Side-chain substitutions in a nanobody modelled against a bacterial ubiquitin-like domain

The target is a ubiquitin-like domain-containing protein from Bacteroidota, and the sequence used may represent only one of its domains.

Target sequence: MKKEKITIKVLIENDRIYVDDYNANQKVQVIVNKTLANLNITAEGRELRHEDGEPITDFSKTIEEANIQDGECLRFVKKSTKPDRDKGFA

Starting nanobody sequence: QVQLQESGGGLVQAGGSLRLSCAASGRTFSIYFMGWFRQAPGKEREFVATVVLSSGITVYADFVKGRFTLSRDNAKNMVYLQMNSLKPEDTAVYYCGAGPKGGVITEPSSIAYWGQGTQVTVSS

Co-folded model of the target and the binder:
């Protein structure tokens, strides 16, 4: 089976996007590690989500197993420190 | 070691279209992405659109909203910005920019190479 190179975008803050190439058989952790290292930021307080908002919590899965699509813009942003009910909307 | 040459700017009426071109020469193997930024008088240079050359994956600024389309021709080391439905607010100098991996492709500080700029003027 050929290894496929895919391009993944990572949104760090509202308008900041880090882009790199990966093989679909690499682990999700590789996306996170490259983003952290290249942008000199830390993982503390951040969460990873699909473009549609679905959390990605198991970084030991491959990119393919996590259903990350070629060209997808993942979100890697600071979590809220409050429960959802405390954010002000019912 | 990379030179960018822009073309295609000009004067157009609101609602009109222009197509910008940017040709890269020199050590082009070092370029991961190319794209367009713009600068109106008295304002900072702002992101418009960039494309990853190897994959064709693009990112657009929110104000573009489908009016501009970025495309590439890797055989010629060129990118093109098709600008439709132009508004007076789009009046600016448009700069081609390019850079290697490892930066934020939506920020001017990540751009290693700039073109000279081409003026786009949209009259009402």
């Amino acid at each position: 089976m050929k290894k496929e190179k895919i391009t993944i975008k990572v949104l760090i803050e509202n308008d900041r996007i880090y882009v790199d190439d990966y093989n679909a058989n690499q682990k999700v952790q590789v996306i996170v590690n490259k983003t952290l290292a290249n942008l000199n930021i830390t993982a503390e307080g951040r969460e990873l989500r699909h473009e549609d908002g679905e959390p990605i919590t198991d970084f030991s899965k491959t990119i393919e197993e996590a259903n990350i699509q070629d060209g997808e813009c993942l979100r890697f942003v600071k979590k809220s420190t409050k429960p959802d009910r405390d954010k002000g909307f019912a | 070691q990379v030179q960018l040459q822009e073309s295609g700017g000009g004067l157009v009426q609101a609602g009109g279209s222009l197509r910008l071109s940017c040709a890269a020469s020199g050590r082009t193997f070092s370029i991961y992405f190319m794209g367009w930024f713009r600068q109106a008088p008295g304002k900072e240079r702002e992101f418009v659109a960039t494309v990853v050359l190897s994959s064709g994956i693009t990112v657009y600024a929110d104000f573009v909203k489908g009016r501009f389309t970025l495309s590439r021709d890797n055989a010629k080391n060129m990118v093109y910005l098709q600008m439709n439905s132009l508004k007076p607010e789009d009046t600016a100098v448009y700069y081609c920019g390019a850079g290697p991996k490892g930066g934020v492709i939506t920020e001017p500080s990540s751009i290693a190479y700039w073109g000279q700029g081409t003026q786009v003027t949209v009259s009402s």

The site centres on the target's strand residues D15 to D21 and I6, T7 and K9, bordered by K5, D70 and G71 in loops and N38 and L39 in a helix. The nanobody meets it with all three binding loops, CDR1 to CDR3. Residues are numbered sequentially along each chain, not by an antibody scheme. All structures and outcomes here come from computer prediction, not from experiment. Each trial is compared with the reference, the best design up to that point, and every substitution is in the binder.

The first trial changes I to N at position 57 in CDR2 and E to R at position 107 in CDR3. I57 rests against target T7, K9 and G71, while E107 forms a salt bridge with target R16. Predicted affinity falls, and the variant cannot be placed reliably. Lost nonpolar contact or repulsion between two arginines could be responsible, but the trial cannot separate them.

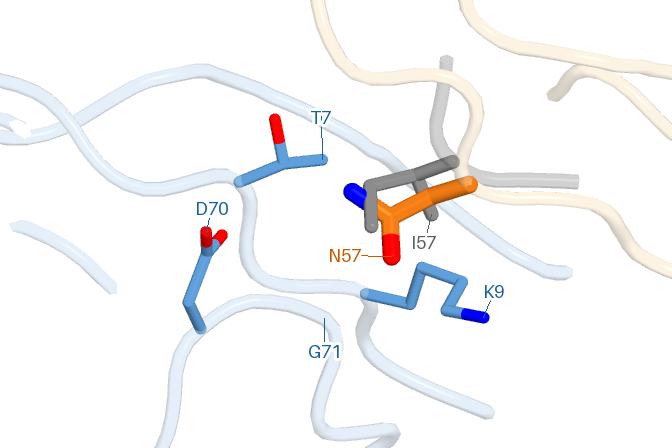
I to N at position 57, with the old side chain in gray, the new in orange, and target T7, K9, D70 and G71 in blue. Throughout, dashed lines are the polar contacts of just the one model drawn; the discussion ignores those that don't recur across predictions.

Trial 2 substitutes the same isoleucine alone, I to Y at position 57. Predicted affinity falls sharply, again without a dependable binding mode. The space beside target T7, K9 and G71 probably suits a compact aliphatic group better than a long aromatic one.

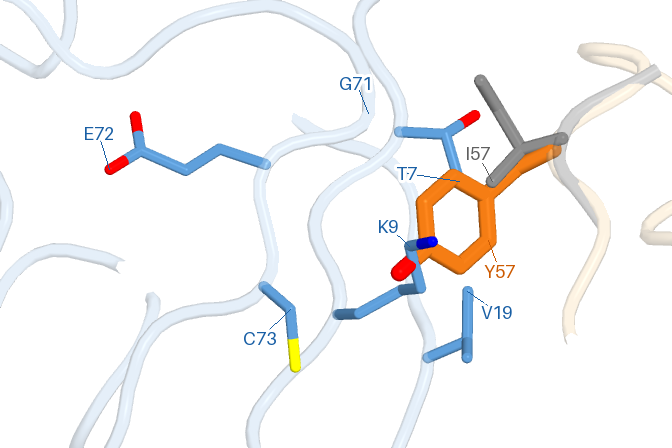
I to Y at position 57, overlaid on the earlier design's pose, with target T7, K9, V19 and G71 to C73.

In trial 3, K to R at position 101 alters a CDR3 residue that pairs with target D20 and D21. Predicted affinity holds steady. Arginine keeps the salt bridges and lies closer against D21, suggesting that either positive side chain serves. The lysine is retained.

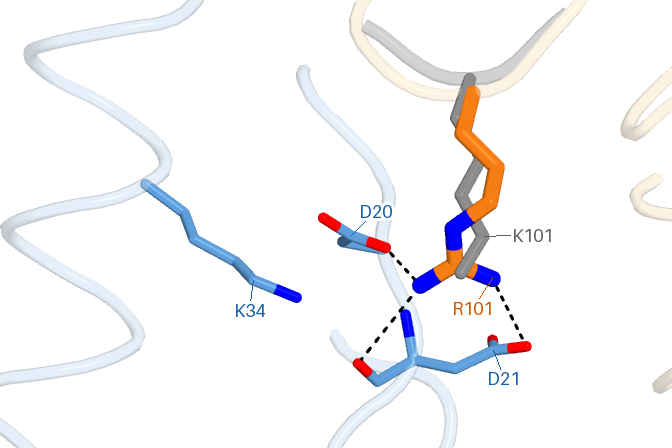
K to R at position 101, with target D20, D21 and K34.

Trial 4 makes V to L at position 52, where the CDR2 valine touches target V19. The result is a large fall in predicted affinity and an uncertain placement. Leucine is also hydrophobic, so its extra length or different branching is the likely difficulty.

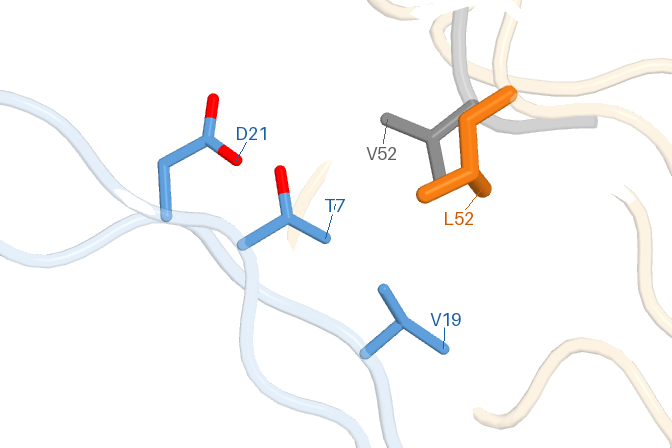
V to L at position 52, with target T7, V19 and D21.

Trial 5 combines V to I at position 104 with I to M at position 105, both in CDR3. V104 contacts target R16, I17 and L39, while I105 touches target V19 and shares a backbone hydrogen bond with I17. Predicted affinity falls. These contacts survive, but the salt bridge from binder E107 to target R16 disappears. Longer side chains may displace the loop, though neither can be blamed individually.

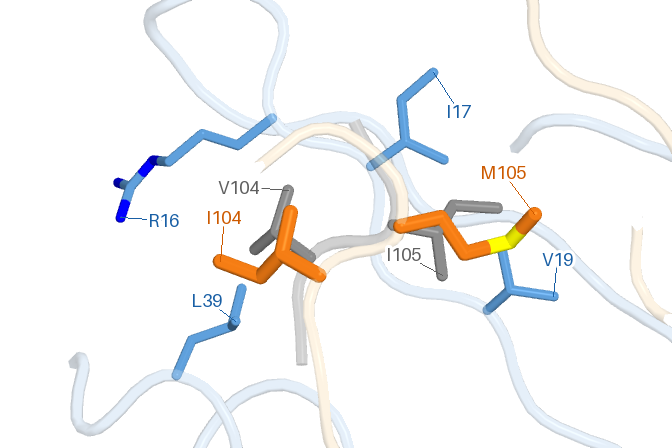
V to I at position 104 and I to M at position 105, with target R16, I17, V19 and L39.

In trial 6 the substitution is T to W at position 106. This CDR3 threonine hydrogen-bonds to the backbone of target D15 and lies against I17. Predicted affinity falls steeply, and no reliable complex emerges. Tryptophan is probably too bulky for a place where a small polar group meets the target's main chain.

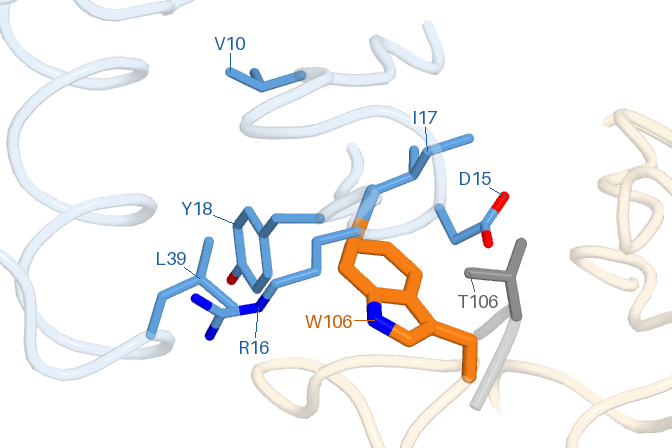
T to W at position 106, with target V10, D15 to Y18 and L39.

Trial 7 tests T to F at position 58, a CDR2 residue with a backbone hydrogen bond to target K9. A fall in predicted affinity follows. Phenylalanine only grazes K9, although binder K101 gains contact with target D21. The ring may shift the local backbone enough to break the bond while offering little in return.

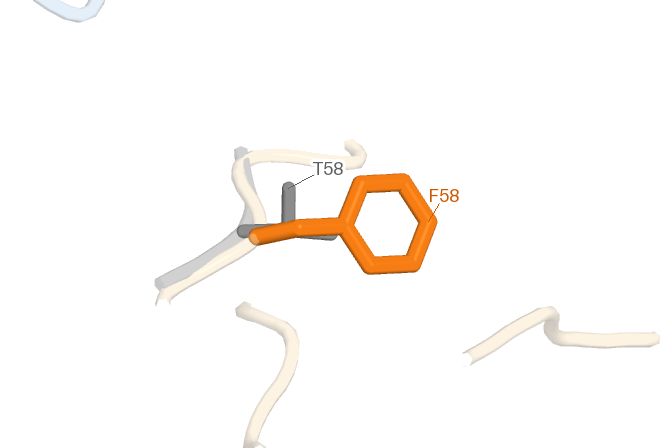
T to F at position 58, with no target residue near enough to be drawn.

Trial 8 pairs Y to H at position 32 in CDR1 with S to I at position 55 in CDR2. Y32 covers target V19, D20 and D21 and hydrogen-bonds to D21, while S55 hydrogen-bonds to target T7. Predicted affinity falls greatly, leaving the binding mode unresolved. The smaller, more polar ring, the missing serine hydroxyl, or both could account for this.

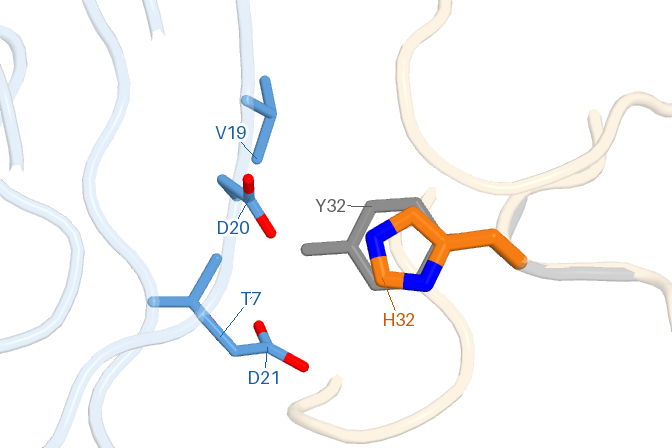
Y to H at position 32, overlaid on the earlier design's pose, with target T7 and V19 to D21.

With I to K at position 105, trial 9 replaces the residue that meets the backbone of target I17 and the side chain of V19. Predicted affinity falls far below the reference, and the placement is unreliable. A long, charged side chain is presumably costly to bury on this hydrophobic patch.

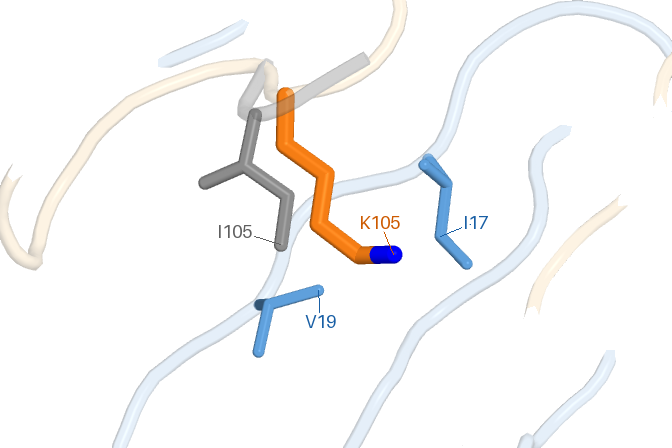
I to K at position 105, with target I17 and V19.

Trial 10 returns to the other valine-facing contact at target V19, with V to Y at position 52. The fall in predicted affinity is large, and the model settles on no convincing arrangement. Together with the leucine result, this suggests little room for anything bigger than valine.

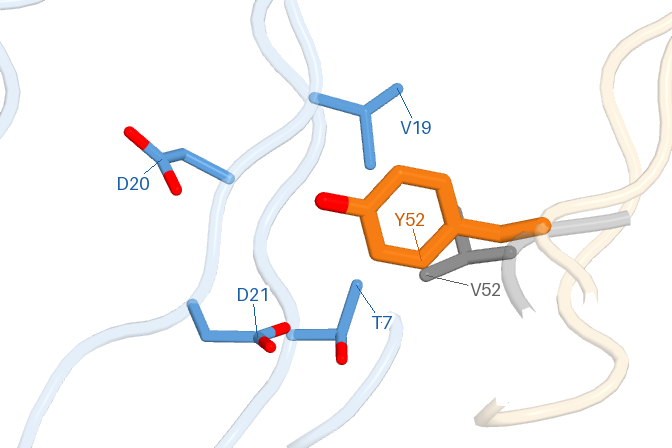
V to Y at position 52, with target T7 and V19 to D21.

Trial 11 makes Y to N at position 32 and S to H at position 54 in CDR2. The tyrosine spans target V19 to D21, whereas the serine only brushes D21. Predicted affinity falls heavily, with no trustworthy structure to inspect. Removing the ring is a plausible cause, but the histidine may contribute.

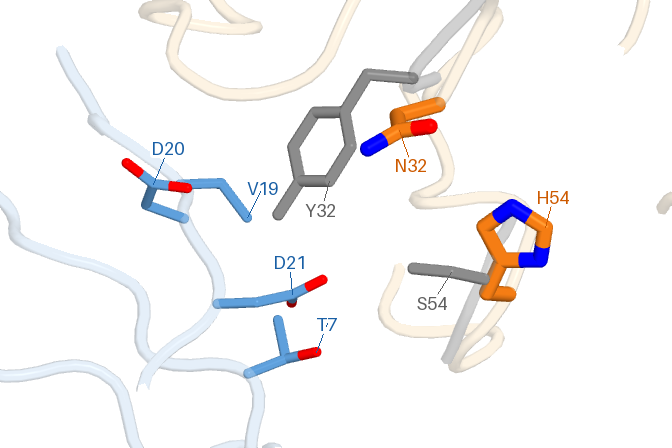
Y to N at position 32 and S to H at position 54, with target T7 and V19 to D21.

In trial 12, I to V at position 105 shortens the side chain lying against target V19, beside the backbone bond to I17. Predicted affinity rises sharply. Valine preserves both interactions and also nestles against I17. A smaller branched residue, well suited to an extended backbone, probably lets the loop sit more snugly, consistent with the results for longer methionine and lysine. This variant becomes the reference.

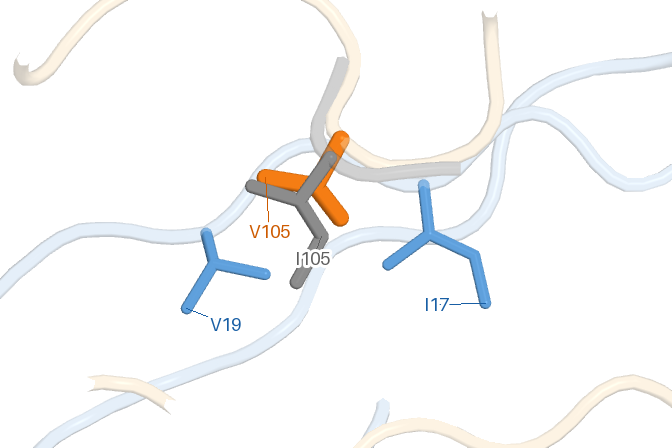
I to V at position 105, with target I17 and V19.

Trial 13 combines T to L at position 58 with T to D at position 106. T58 makes its backbone bond to target K9, and T106 now hydrogen-bonds to the backbones of both target D15 and I17. Predicted affinity falls. Leucine keeps the K9 bond. Aspartate touches R16 and I17 and keeps the I17 bond, but loses the one to D15, and binder E107 loses its salt bridge to R16. Aspartate's inability to donate a side-chain hydrogen bond may matter, although leucine's share is unknown.

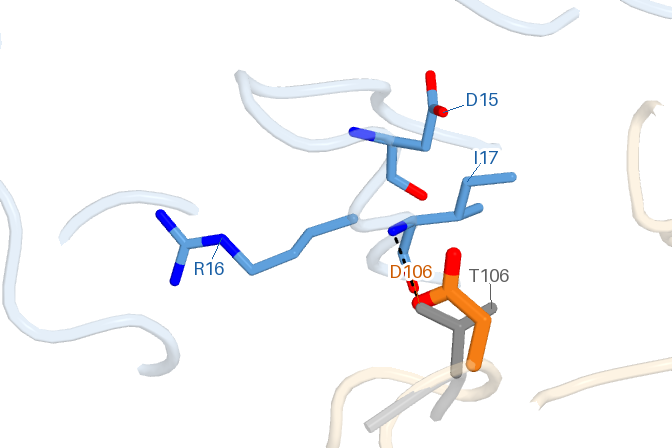
T to D at position 106, with target D15, R16 and I17.

Trial 14 changes that threonine alone, T to N at position 106, where it bonds to target D15 and I17. Here predicted affinity rises. Asparagine keeps these bonds and adds contact with target R16, although binder V105 loses its side-chain contact with I17. The likely advantage is a compact, neutral amide that can donate a hydrogen bond, unlike aspartate, without tryptophan's bulk. The substitution joins the reference.

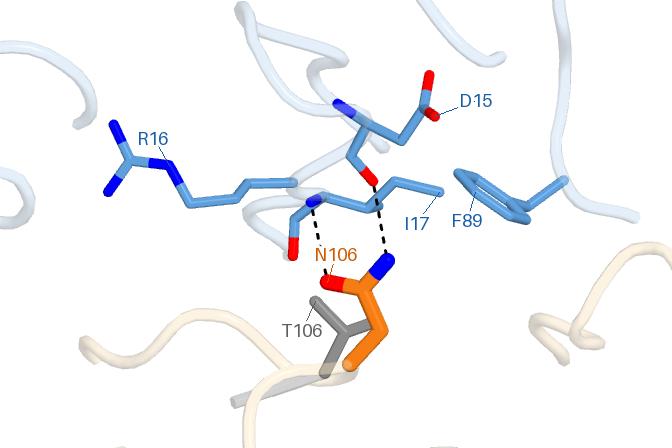
T to N at position 106, with target D15, R16, I17 and F89.

Trial 15 introduces S to R at position 54, whose serine hydrogen-bonds to target D21 in the current reference. Predicted affinity is essentially unchanged. Arginine reaches target K5, hydrogen-bonds to T7 and forms a salt bridge with D21, but binder K101 loses its own bridge to D21. The gains and losses may cancel, and the reference stays as it is.

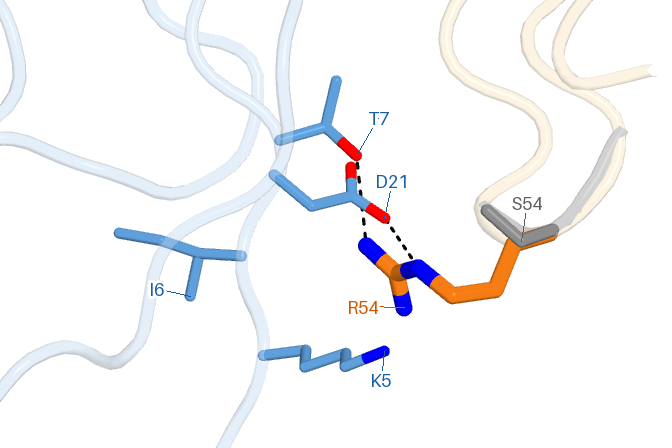
S to R at position 54, with target K5, I6, T7 and D21.

In trial 16, Y to L at position 32 replaces the ring that covers target V19 to D21 and hydrogen-bonds to D21. Predicted affinity falls by a wide margin. Leucine scarcely reaches D20 and D21, and binder V52, S55 and I57 lose contacts with target V19 or T7. New contacts from binder G103 to target V19 and from V105 to I17 do not compensate. The ring appears to help seat the neighbouring CDR2.

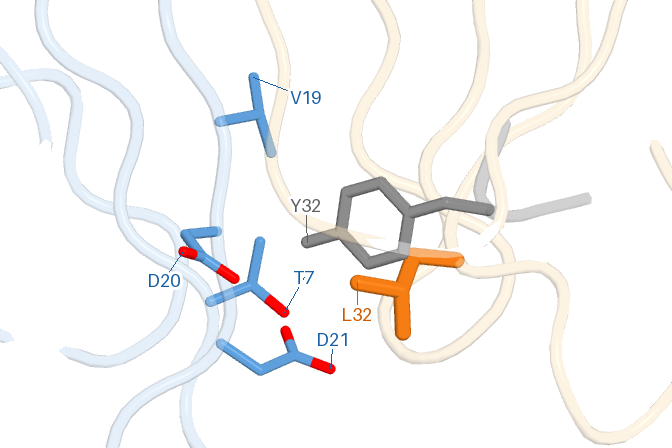
Y to L at position 32, with target T7 and V19 to D21.

Trial 17 makes G to A at position 103, a CDR3 residue in faint contact with target I17, Y18 and V19. Predicted affinity hardly moves. Alanine is equally peripheral, so its methyl group seems neither to clash nor to help. Glycine is kept.

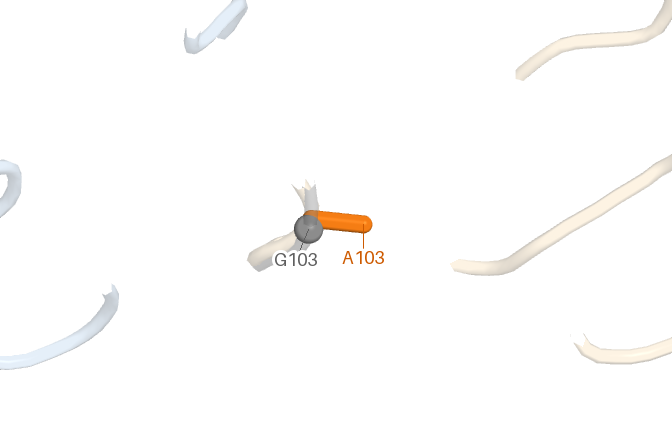
G to A at position 103, with no target residue within drawing range.

Trial 18 pairs S to R at position 54 with V to T at position 59, both in CDR2. The serine bonds to target D21, and the valine lies against target K9 and I17. Predicted affinity rises. Arginine again engages K5, T7 and D21 at the expense of binder K101's bridge to D21, while threonine hydrogen-bonds to K9. Binder V105 regains contact with target I17, and V52 loses contact with V19. Since arginine alone made little difference, the gain probably comes from threonine's hydroxyl, either by itself or together with arginine. Both substitutions enter the reference.

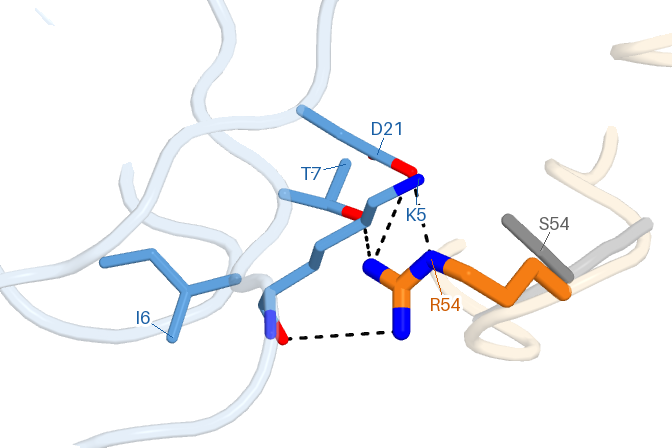
S to R at position 54, with target K5, I6, T7 and D21.

Trial 19 tests Y to F at position 32, removing the hydroxyl from the residue that covers target V19 to D21 and hydrogen-bonds to D21. Predicted affinity stays about level. Phenylalanine maintains the surface contact without the hydrogen bonds, and binder R54 moves against D21. Alongside the earlier variants, this suggests that the six-membered aromatic ring matters more than the hydroxyl. Tyrosine remains.

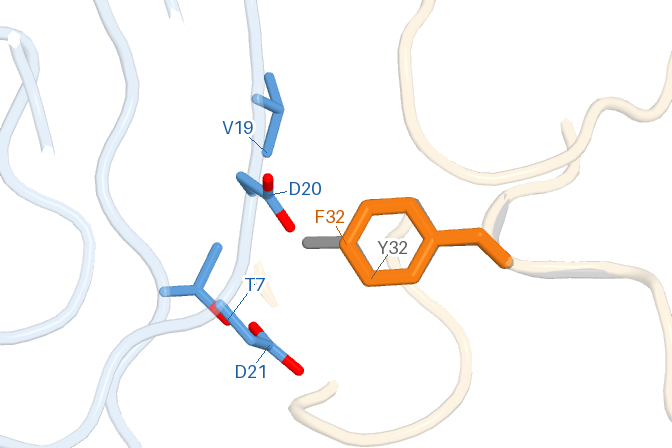
Y to F at position 32, with target T7 and V19 to D21.

The best design overall is that of trial 18, carrying R54, T59, V105 and N106. Its interface is modelled with confidence, and its predicted affinity is far above that of the starting nanobody.

Final sequence: QVQLQESGGGLVQAGGSLRLSCAASGRTFSIYFMGWFRQAPGKEREFVATVVLRSGITTYADFVKGRFTLSRDNAKNMVYLQMNSLKPEDTAVYYCGAGPKGGVVNEPSSIAYWGQGTQVTVSS

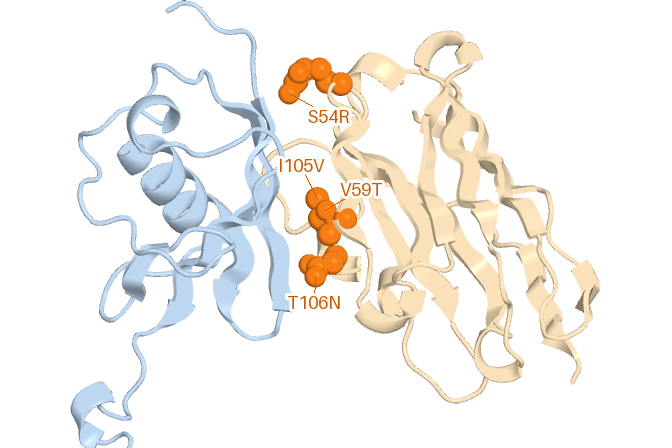
The final complex, with the target in pale blue, the binder in pale orange and the side chains that differ from the start as orange spheres.

The predictions favor a binder that fits closely along the target's D15 to D21 strand. Binder position 105 suits valine, bonded through its backbone to target I17 and touching V19, with V104 beside it against R16, I17 and L39. Position 106 suits a small, neutral hydrogen-bond donor, with asparagine the best tested. Position 32 needs tyrosine or phenylalanine over target V19 to D21. In CDR2, the favored design places I57 against target T7 and G71, and hydrogen-bonds through S55 to T7 and through T58 and T59 to K9. A positive residue can pair with target D21, but adding another brings no evident gain alone. The predictions argue against enlarging position 52, putting bulky aromatics at 57, 58 or 106, placing a long, charged side chain at 105, and removing the aromatic ring at 32.